Nanobody mutations against a DUF2283 protein

The surface this binder covers is a stretch of beta strands and their connecting loops, with hydrophobic side chains lying among charged ones. It belongs to a DUF2283 domain-containing protein from unclassified Candidatus Rokubacteria. The binder is a 115-residue nanobody, numbered sequentially along its chain and not by an antibody scheme. All structures and binding effects here are computed predictions, not measurements.

Target sequence: MEATPVDTVKILEKKERLDWYYDEEADVLYLSLGKPRKAAGVDLSQGVVVRYDEKKKEVVGLTILGIRARLIESLGK

Starting nanobody: QVQLQESGGGLVQAGGSLRLSCAVSGIDIEDANNYWYRQAPGKQRELVAIIEKDDTLSYADSAKGRFTISRDNTKNTVYLQMDNLKPEDTAVYYCNAKLGRDRYWGQGTQVTVSS

In silico complex, binder last:
Amino acid sequence: MEATPVDTVKILEKKERLDWYYDEEADVLYLSLGKPRKAAGVDLSQGVVVRYDEKKKEVVGLTILGIRARLIESLGK
Amino acid sequence: QVQLQESGGGLVQAGGSLRLSCAVSGIDIEDANNYWYRQAPGKQRELVAIIEKDDTLSYADSAKGRFTISRDNTKNTVYLQMDNLKPEDTAVYYCNAKLGRDRYWGQGTQVTVSS
């Protein structure tokens, strides 16, 4: 399988409703673009997981692990 | 009444594998976000893995490449496959489900990894 060209991966191509939710217990921030749909998690390091629709080659959300903890660590530097 | 019951913990040598199970009753796991946490003695409980309602998987840095979260909706059971175990994985492991505003915890299962 050939590498996916950068210009075929879609990010916010049209007006979409953006929803977010912070889970205090897990310290996870969930960001969703548009209607809910199945997605694969693509790990970008540093606690960032892209929720990615592989068929449509679209980003449909983000899951950010440890957002408060990582911020606190960064501010202490 | 909602109950989460972990099983599959135990003593294993470093490099070994364990599969944890979390049998859930009282809610349907497919409607929930499901989590594994762990807590080592003297440490804060930490998130290990997530399987979201949309089947998105996420892992803490300590678990990546070694642990796999999954679920079987027909058995209403969440799993954590743990491979290449290390002594630092020694902890009590908890499953957790979040359905809407409600969060439910299991009682935990002990995992001990010896060198």

Each variant is made from the running best and compared with it. Mutations are always in the binder.

Variant 1. Problem: Is binding up, down or flat after Glu52 to Asp and Leu57 to Thr, both in CDR2? Solution: Up, by prediction, and both mutations carry forward. The shorter Asp52 keeps the salt bridge to target Arg51 but gives up contact with target Tyr30 and Thr63. Position 57 only grazes the target with either residue. Nearby, binder Asp54 and Thr56 gain hydrogen bonds to the backbone of target Ala39, and Asp55 settles against target Lys38. The loop may be better seated, though neither mutation can be credited alone.

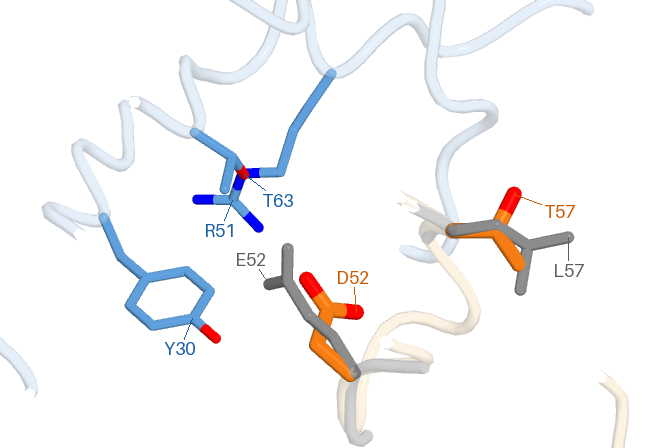
Glu52 to Asp and Leu57 to Thr near target Tyr30, Arg51 and Thr63, with old side chains gray, new ones orange and target residues blue. Only one of the repeated predictions is pictured each time, with dashes for its possible hydrogen bonds; the text follows the consensus of the predictions, so the two can differ.

Variant 2. Problem: For tighter binding, is a variant with Tyr35 to Arg in CDR1 and Thr56 to Pro in CDR2 worth synthesizing? Solution: No, it is predicted to bind worse. Arg35 trades tyrosine's hydrogen bond to target Asp23 for a salt bridge and still reaches target Tyr30, but no longer rests on Ala26. Proline, with neither a backbone NH nor a hydroxyl, loses the hydrogen bonds to target Ala39. Binder Asp54 also loses its salt bridge to target Arg51.

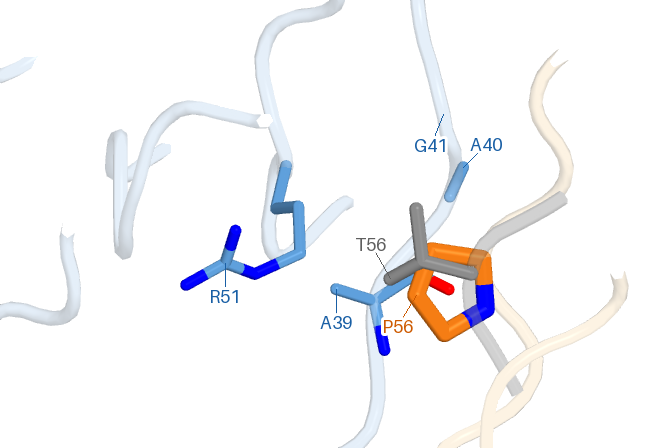
Thr56 to Pro beside target Ala39, Ala40, Gly41 and Arg51.

Variant 3. Problem: Does Glu30 to Asp, in CDR1, give a tighter hold on the target? Solution: Seemingly not; the modelled grip loosens. The charge is preserved and neither residue touches the target consistently, so the contacts leave this result unexplained.

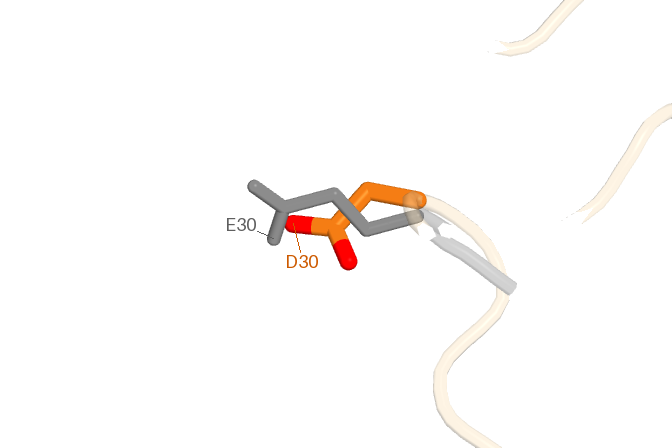
Glu30 to Asp, with no target residue close enough to draw.

Variant 4. Problem: Does Ser58 to Glu, in CDR2, improve affinity? Solution: No, predicted affinity drops sharply. Serine rests against target Leu65, whereas the glutamate variant has no reliable docked position. A long, charged side chain probably fits poorly against this hydrophobic spot.

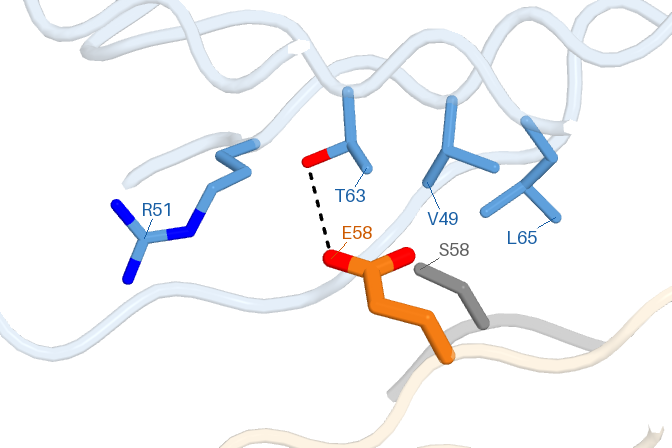
Ser58 to Glu near target Val49, Arg51, Thr63 and Leu65.

Variant 5. Problem: Suppose we swap in Ile50 to Lys and Asp54 to Glu, both in CDR2. Is that an upgrade? Solution: No, it is a large predicted downgrade, and the complex cannot be modelled with confidence. In the running best, Ile50 lies against target Val28, while Asp54 contacts target Arg37, Ala39 and Arg51. Lysine may bury a charge, and the longer glutamate may disturb the loop, but their effects cannot be separated.

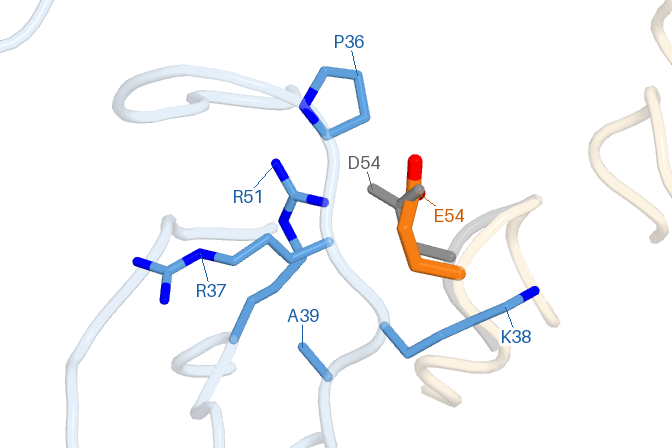
Asp54 to Glu, laid onto the earlier design's pose, near target Arg37, Lys38, Ala39 and Arg51.

Variant 6. Problem: Is the Tyr35 to Trp variant worse at binding than the running best? Solution: Yes, far worse by prediction, with no dependable binding geometry. Tyr35 hydrogen-bonds to target Asp23 and Tyr30 while leaning on Ala26. Tryptophan is bulkier and lacks the hydroxyl, so it probably cannot reproduce that arrangement.

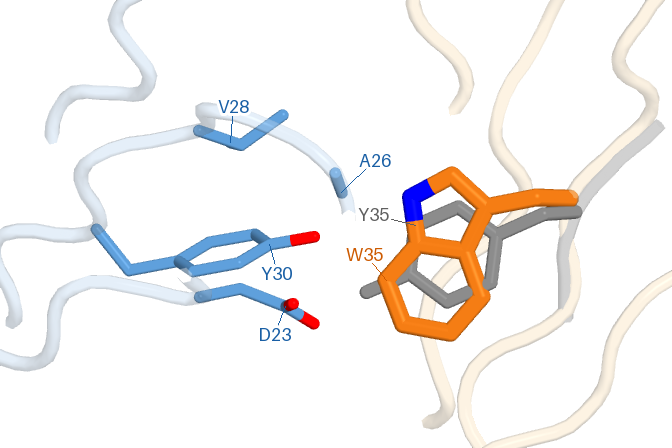
Tyr35 to Trp among target Asp23, Ala26, Val28 and Tyr30.

Variant 7. Problem: Up, down or flat after Ile50 to Val and Thr56 to Asn? Solution: Predicted binding is far down. The smaller valine loses target Val28 and merely brushes Tyr30. Asn56 still hydrogen-bonds to target Ala39 and touches Arg51, but the backbone-to-backbone bond is gone. Binder Asp54 loses its bonds to those same residues. Thinner packing and a loosened loop may both contribute.

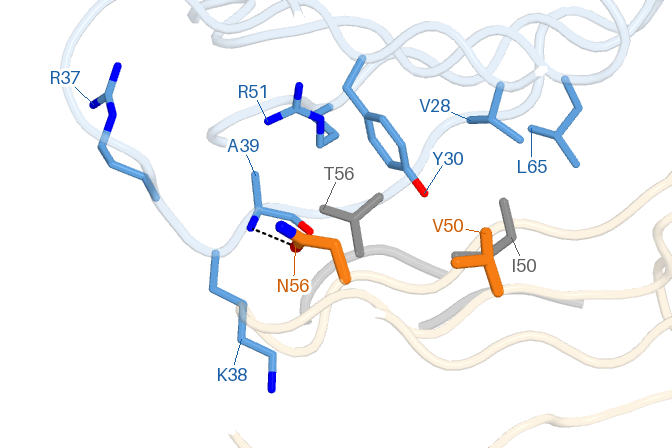
Ile50 to Val and Thr56 to Asn near target Val28, Tyr30, Ala39 and Arg51.

Variant 8. Problem: Is Ile50 to Tyr worth making for tighter binding? Solution: No, it is expected to bind much worse. The model finds no convincing placement for this variant. Isoleucine's branched hydrocarbon suits target Val28, and a rigid ring with a polar tip may be hard to fit into the same space.

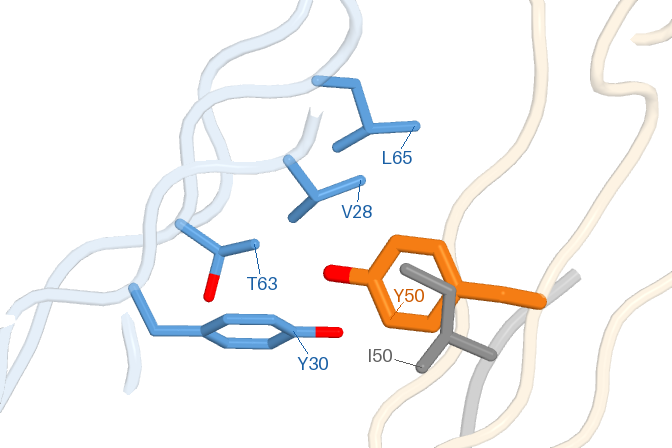
Ile50 to Tyr facing target Val28, Tyr30, Thr63 and Leu65.

Variant 9. Problem: Do Asp55 to Gly and Ser58 to Thr, both in CDR2, tighten the hold? Solution: Seemingly not; the computed grip is much weaker. Glycine gives up the packing and salt bridge with target Lys38 and adds flexibility. Thr58 touches target Leu65 as serine does, while binder Lys64 stops packing against target Asp43. Either mutation could be responsible.

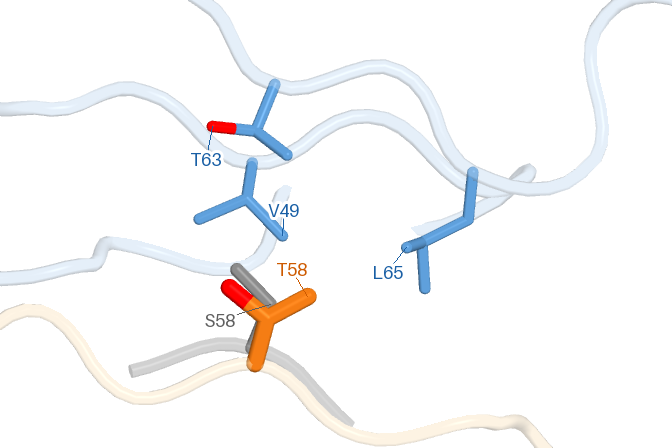
Ser58 to Thr beside target Val49, Thr63 and Leu65.

Variant 10. Problem: Does Ser58 to Ala improve affinity? Solution: Yes, predicted affinity improves, and this becomes the running best, keeping Asp52 and Thr57. Alanine retains the contact with target Leu65 and adds Val49. Binder Ile50 now reaches target Leu65 too. Removing the hydroxyl probably lets these hydrophobic surfaces meet more closely, which also fits the result with glutamate.

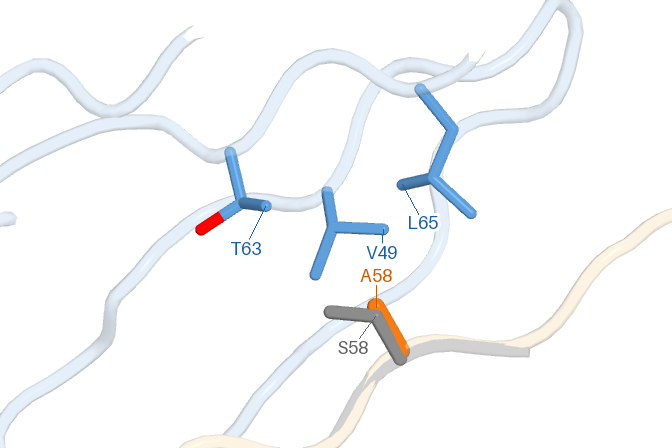
Ser58 to Ala beside target Val49, Thr63 and Leu65.

Variant 11. Problem: Suppose we introduce Ile50 to Phe and Asp54 to Tyr. Is that an upgrade? Solution: No, the model calls it a downgrade. Phe50 adds target Tyr30 and Thr63 to the existing Val28 and Leu65 contacts. Tyr54 keeps target Arg37 and the Ala39 backbone bond and adds Pro36, but forfeits the salt bridge to Arg51. Touching more of the target does not guarantee a better fit.

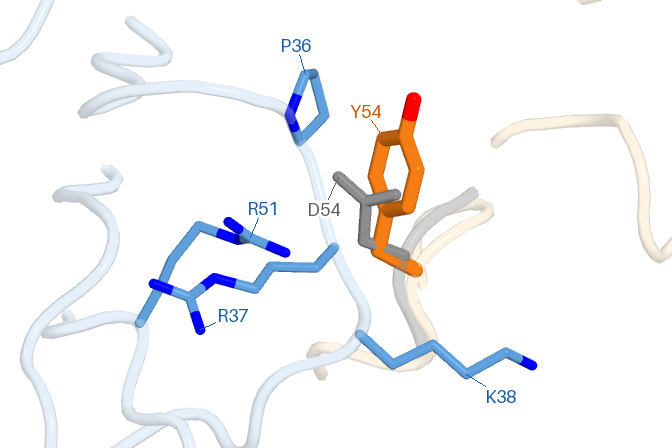
Asp54 to Tyr near target Pro36, Arg37, Lys38 and Arg51.

Variant 12. Problem: Does Thr56 to Lys bind worse than the running best? Solution: Yes, far worse in the prediction. Lysine touches target Ala39 and Arg51 but loses threonine's hydrogen bonds and brings a positive charge near the arginine. Binder Asp54 and Asp55 also lose contacts along target Arg37 to Ala39, suggesting that the disturbance spreads through the loop.

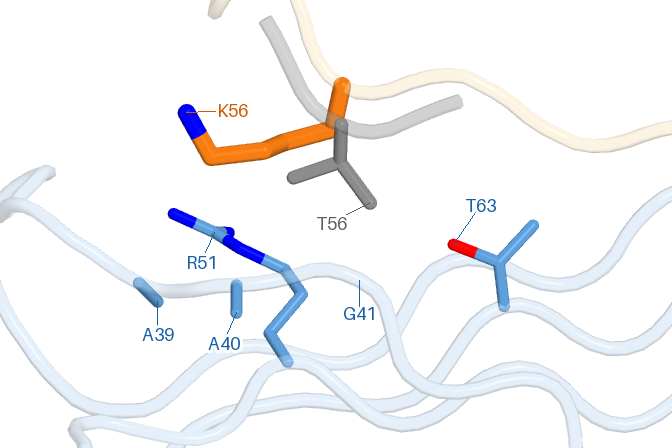
Thr56 to Lys near target Ala39, Gly41, Arg51 and Thr63.

Variant 13. Problem: Up, down or flat after Ile50 to Phe alone? Solution: Far down, as computed, with no trustworthy pose. As with tyrosine, a ring seems a poor substitute for isoleucine against target Val28 and Leu65. The same mutation does less harm in variant 11, so Tyr54 may partly accommodate it, though the contacts do not show how.

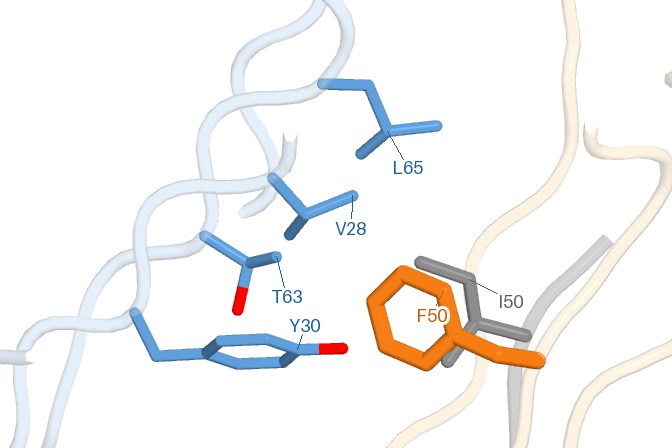
Ile50 to Phe facing target Val28, Tyr30, Thr63 and Leu65.

Variant 14. Problem: Is Asp55 to Ser worth synthesizing for tighter binding? Solution: Probably not; predicted binding is about unchanged, and Asp55 stays. Serine loses the salt bridge to target Lys38 and only skims that residue and Ala39. The bridge therefore seems dispensable, which points to glycine itself or to Thr58 as the trouble in variant 9.

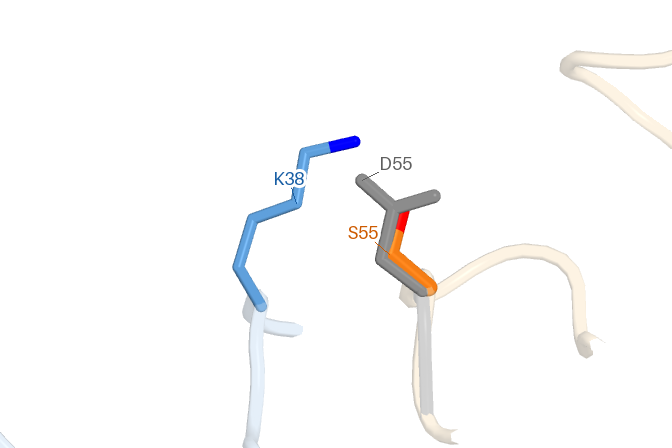
Asp55 to Ser beside target Lys38.

Variant 15. Problem: Do Tyr35 to Arg and Thr57 to Ile give a firmer grip? Solution: Seemingly not; the predicted hold is far weaker and the docking is uncertain. The variant replaces the tyrosine that bonds to target Asp23 and Tyr30, along with a threonine that just grazes target Gly41 and Val49. Arg35 does dock in variant 2, so it may not explain the whole loss.

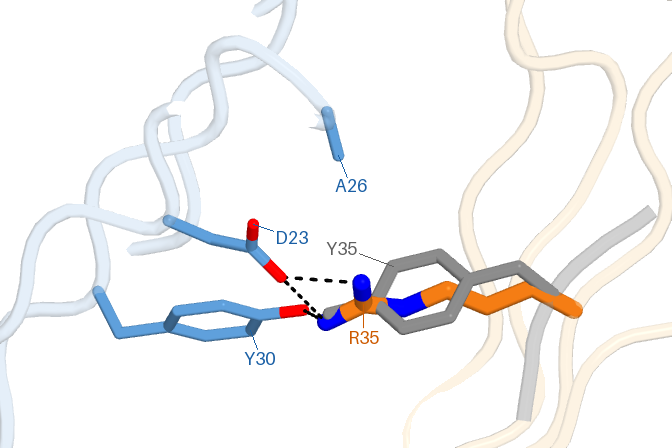
Tyr35 to Arg near target Asp23, Ala26 and Tyr30.

Variant 16. Problem: Does Thr56 to Gly improve affinity? Solution: No, predicted affinity drops. Glycine loses the hydrogen bonds to target Ala39 and the packing on Arg51. Every replacement tried here loses the backbone-to-backbone bond, suggesting that threonine's side chain helps hold the main chain in position.

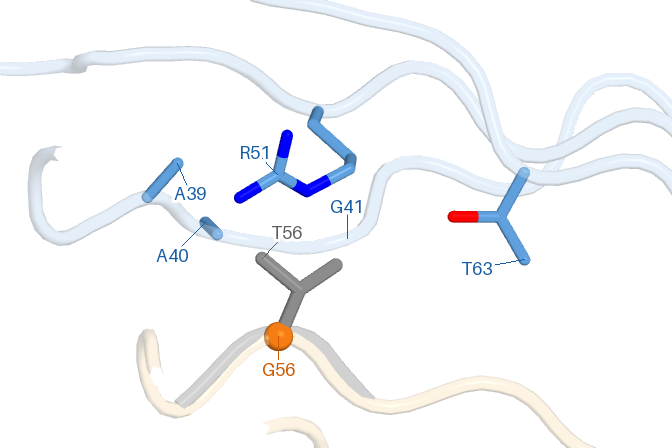
Thr56 to Gly near target Ala39, Gly41, Arg51 and Thr63.

Variant 17. Problem: Suppose we make Asp54 to Gly and Ala58 to Thr. Is that an upgrade? Solution: No, it is a predicted downgrade. Gly54 keeps the backbone bond to target Ala39 but loses Arg37 and Arg51. Thr58 still touches target Val49 and Leu65. Binder Asp52 and Asp61 also lose their salt bridges, to target Arg51 and Arg70 respectively. Lost charge pairing and extra bulk at 58 are both plausible causes.

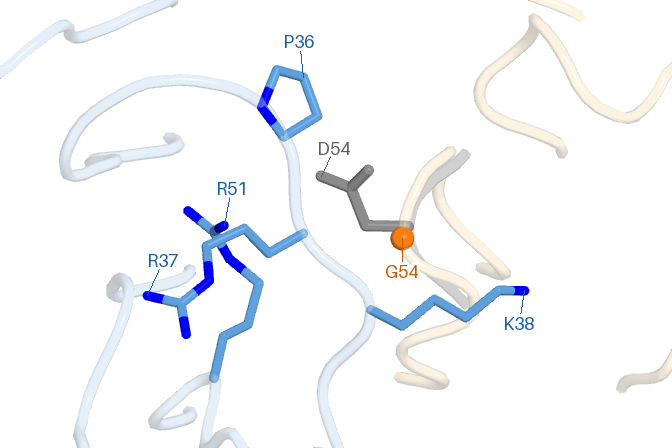
Asp54 to Gly near target Pro36, Arg37, Lys38 and Arg51.

The best design overall is variant 10, carrying Glu52 to Asp, Leu57 to Thr and Ser58 to Ala. Its interface is modelled with confidence, and it is predicted to bind far better than the starting nanobody.

Final sequence: QVQLQESGGGLVQAGGSLRLSCAVSGIDIEDANNYWYRQAPGKQRELVAIIDKDDTTAYADSAKGRFTISRDNTKNTVYLQMDNLKPEDTAVYYCNAKLGRDRYWGQGTQVTVSS

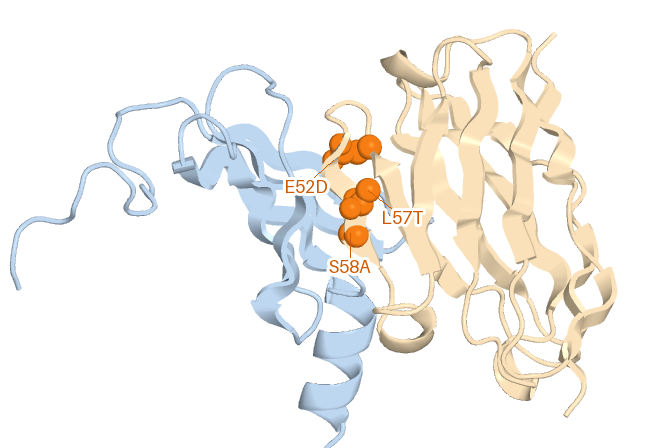
The final complex, with the target pale blue, the binder pale orange and side chains that differ from the start as orange spheres.

What does this target want from a binder? Against its hydrophobic Val28, Val49 and Leu65, the predictions favor isoleucine at binder position 50 and a small, nonpolar alanine at 58. Along the target's Ala39 backbone and Arg51, they favor threonine at 56 for hydrogen bonding, with aspartates at 52 and 54 for charge pairing. The support for Asp52, Thr57 and Asp54 comes only from paired mutations. At 35 they favor tyrosine, which bonds to target Asp23 and Tyr30.

Around this core, binder Arg45, Asp61, Lys64 and Arg103 form salt bridges with target Glu25, Arg70, Asp43 and Asp23 respectively, though none is tested by mutation. Position 55 accepts serine, while position 30 prefers glutamate to aspartate for reasons the contacts do not reveal.

The predictions argue against aromatic rings at 50, tryptophan at 35, glutamate at 58, and lysine or glycine at 56. Above all, they favor side chains that fit the hydrophobic patch while leaving CDR2 hydrogen-bonded to the target's backbone.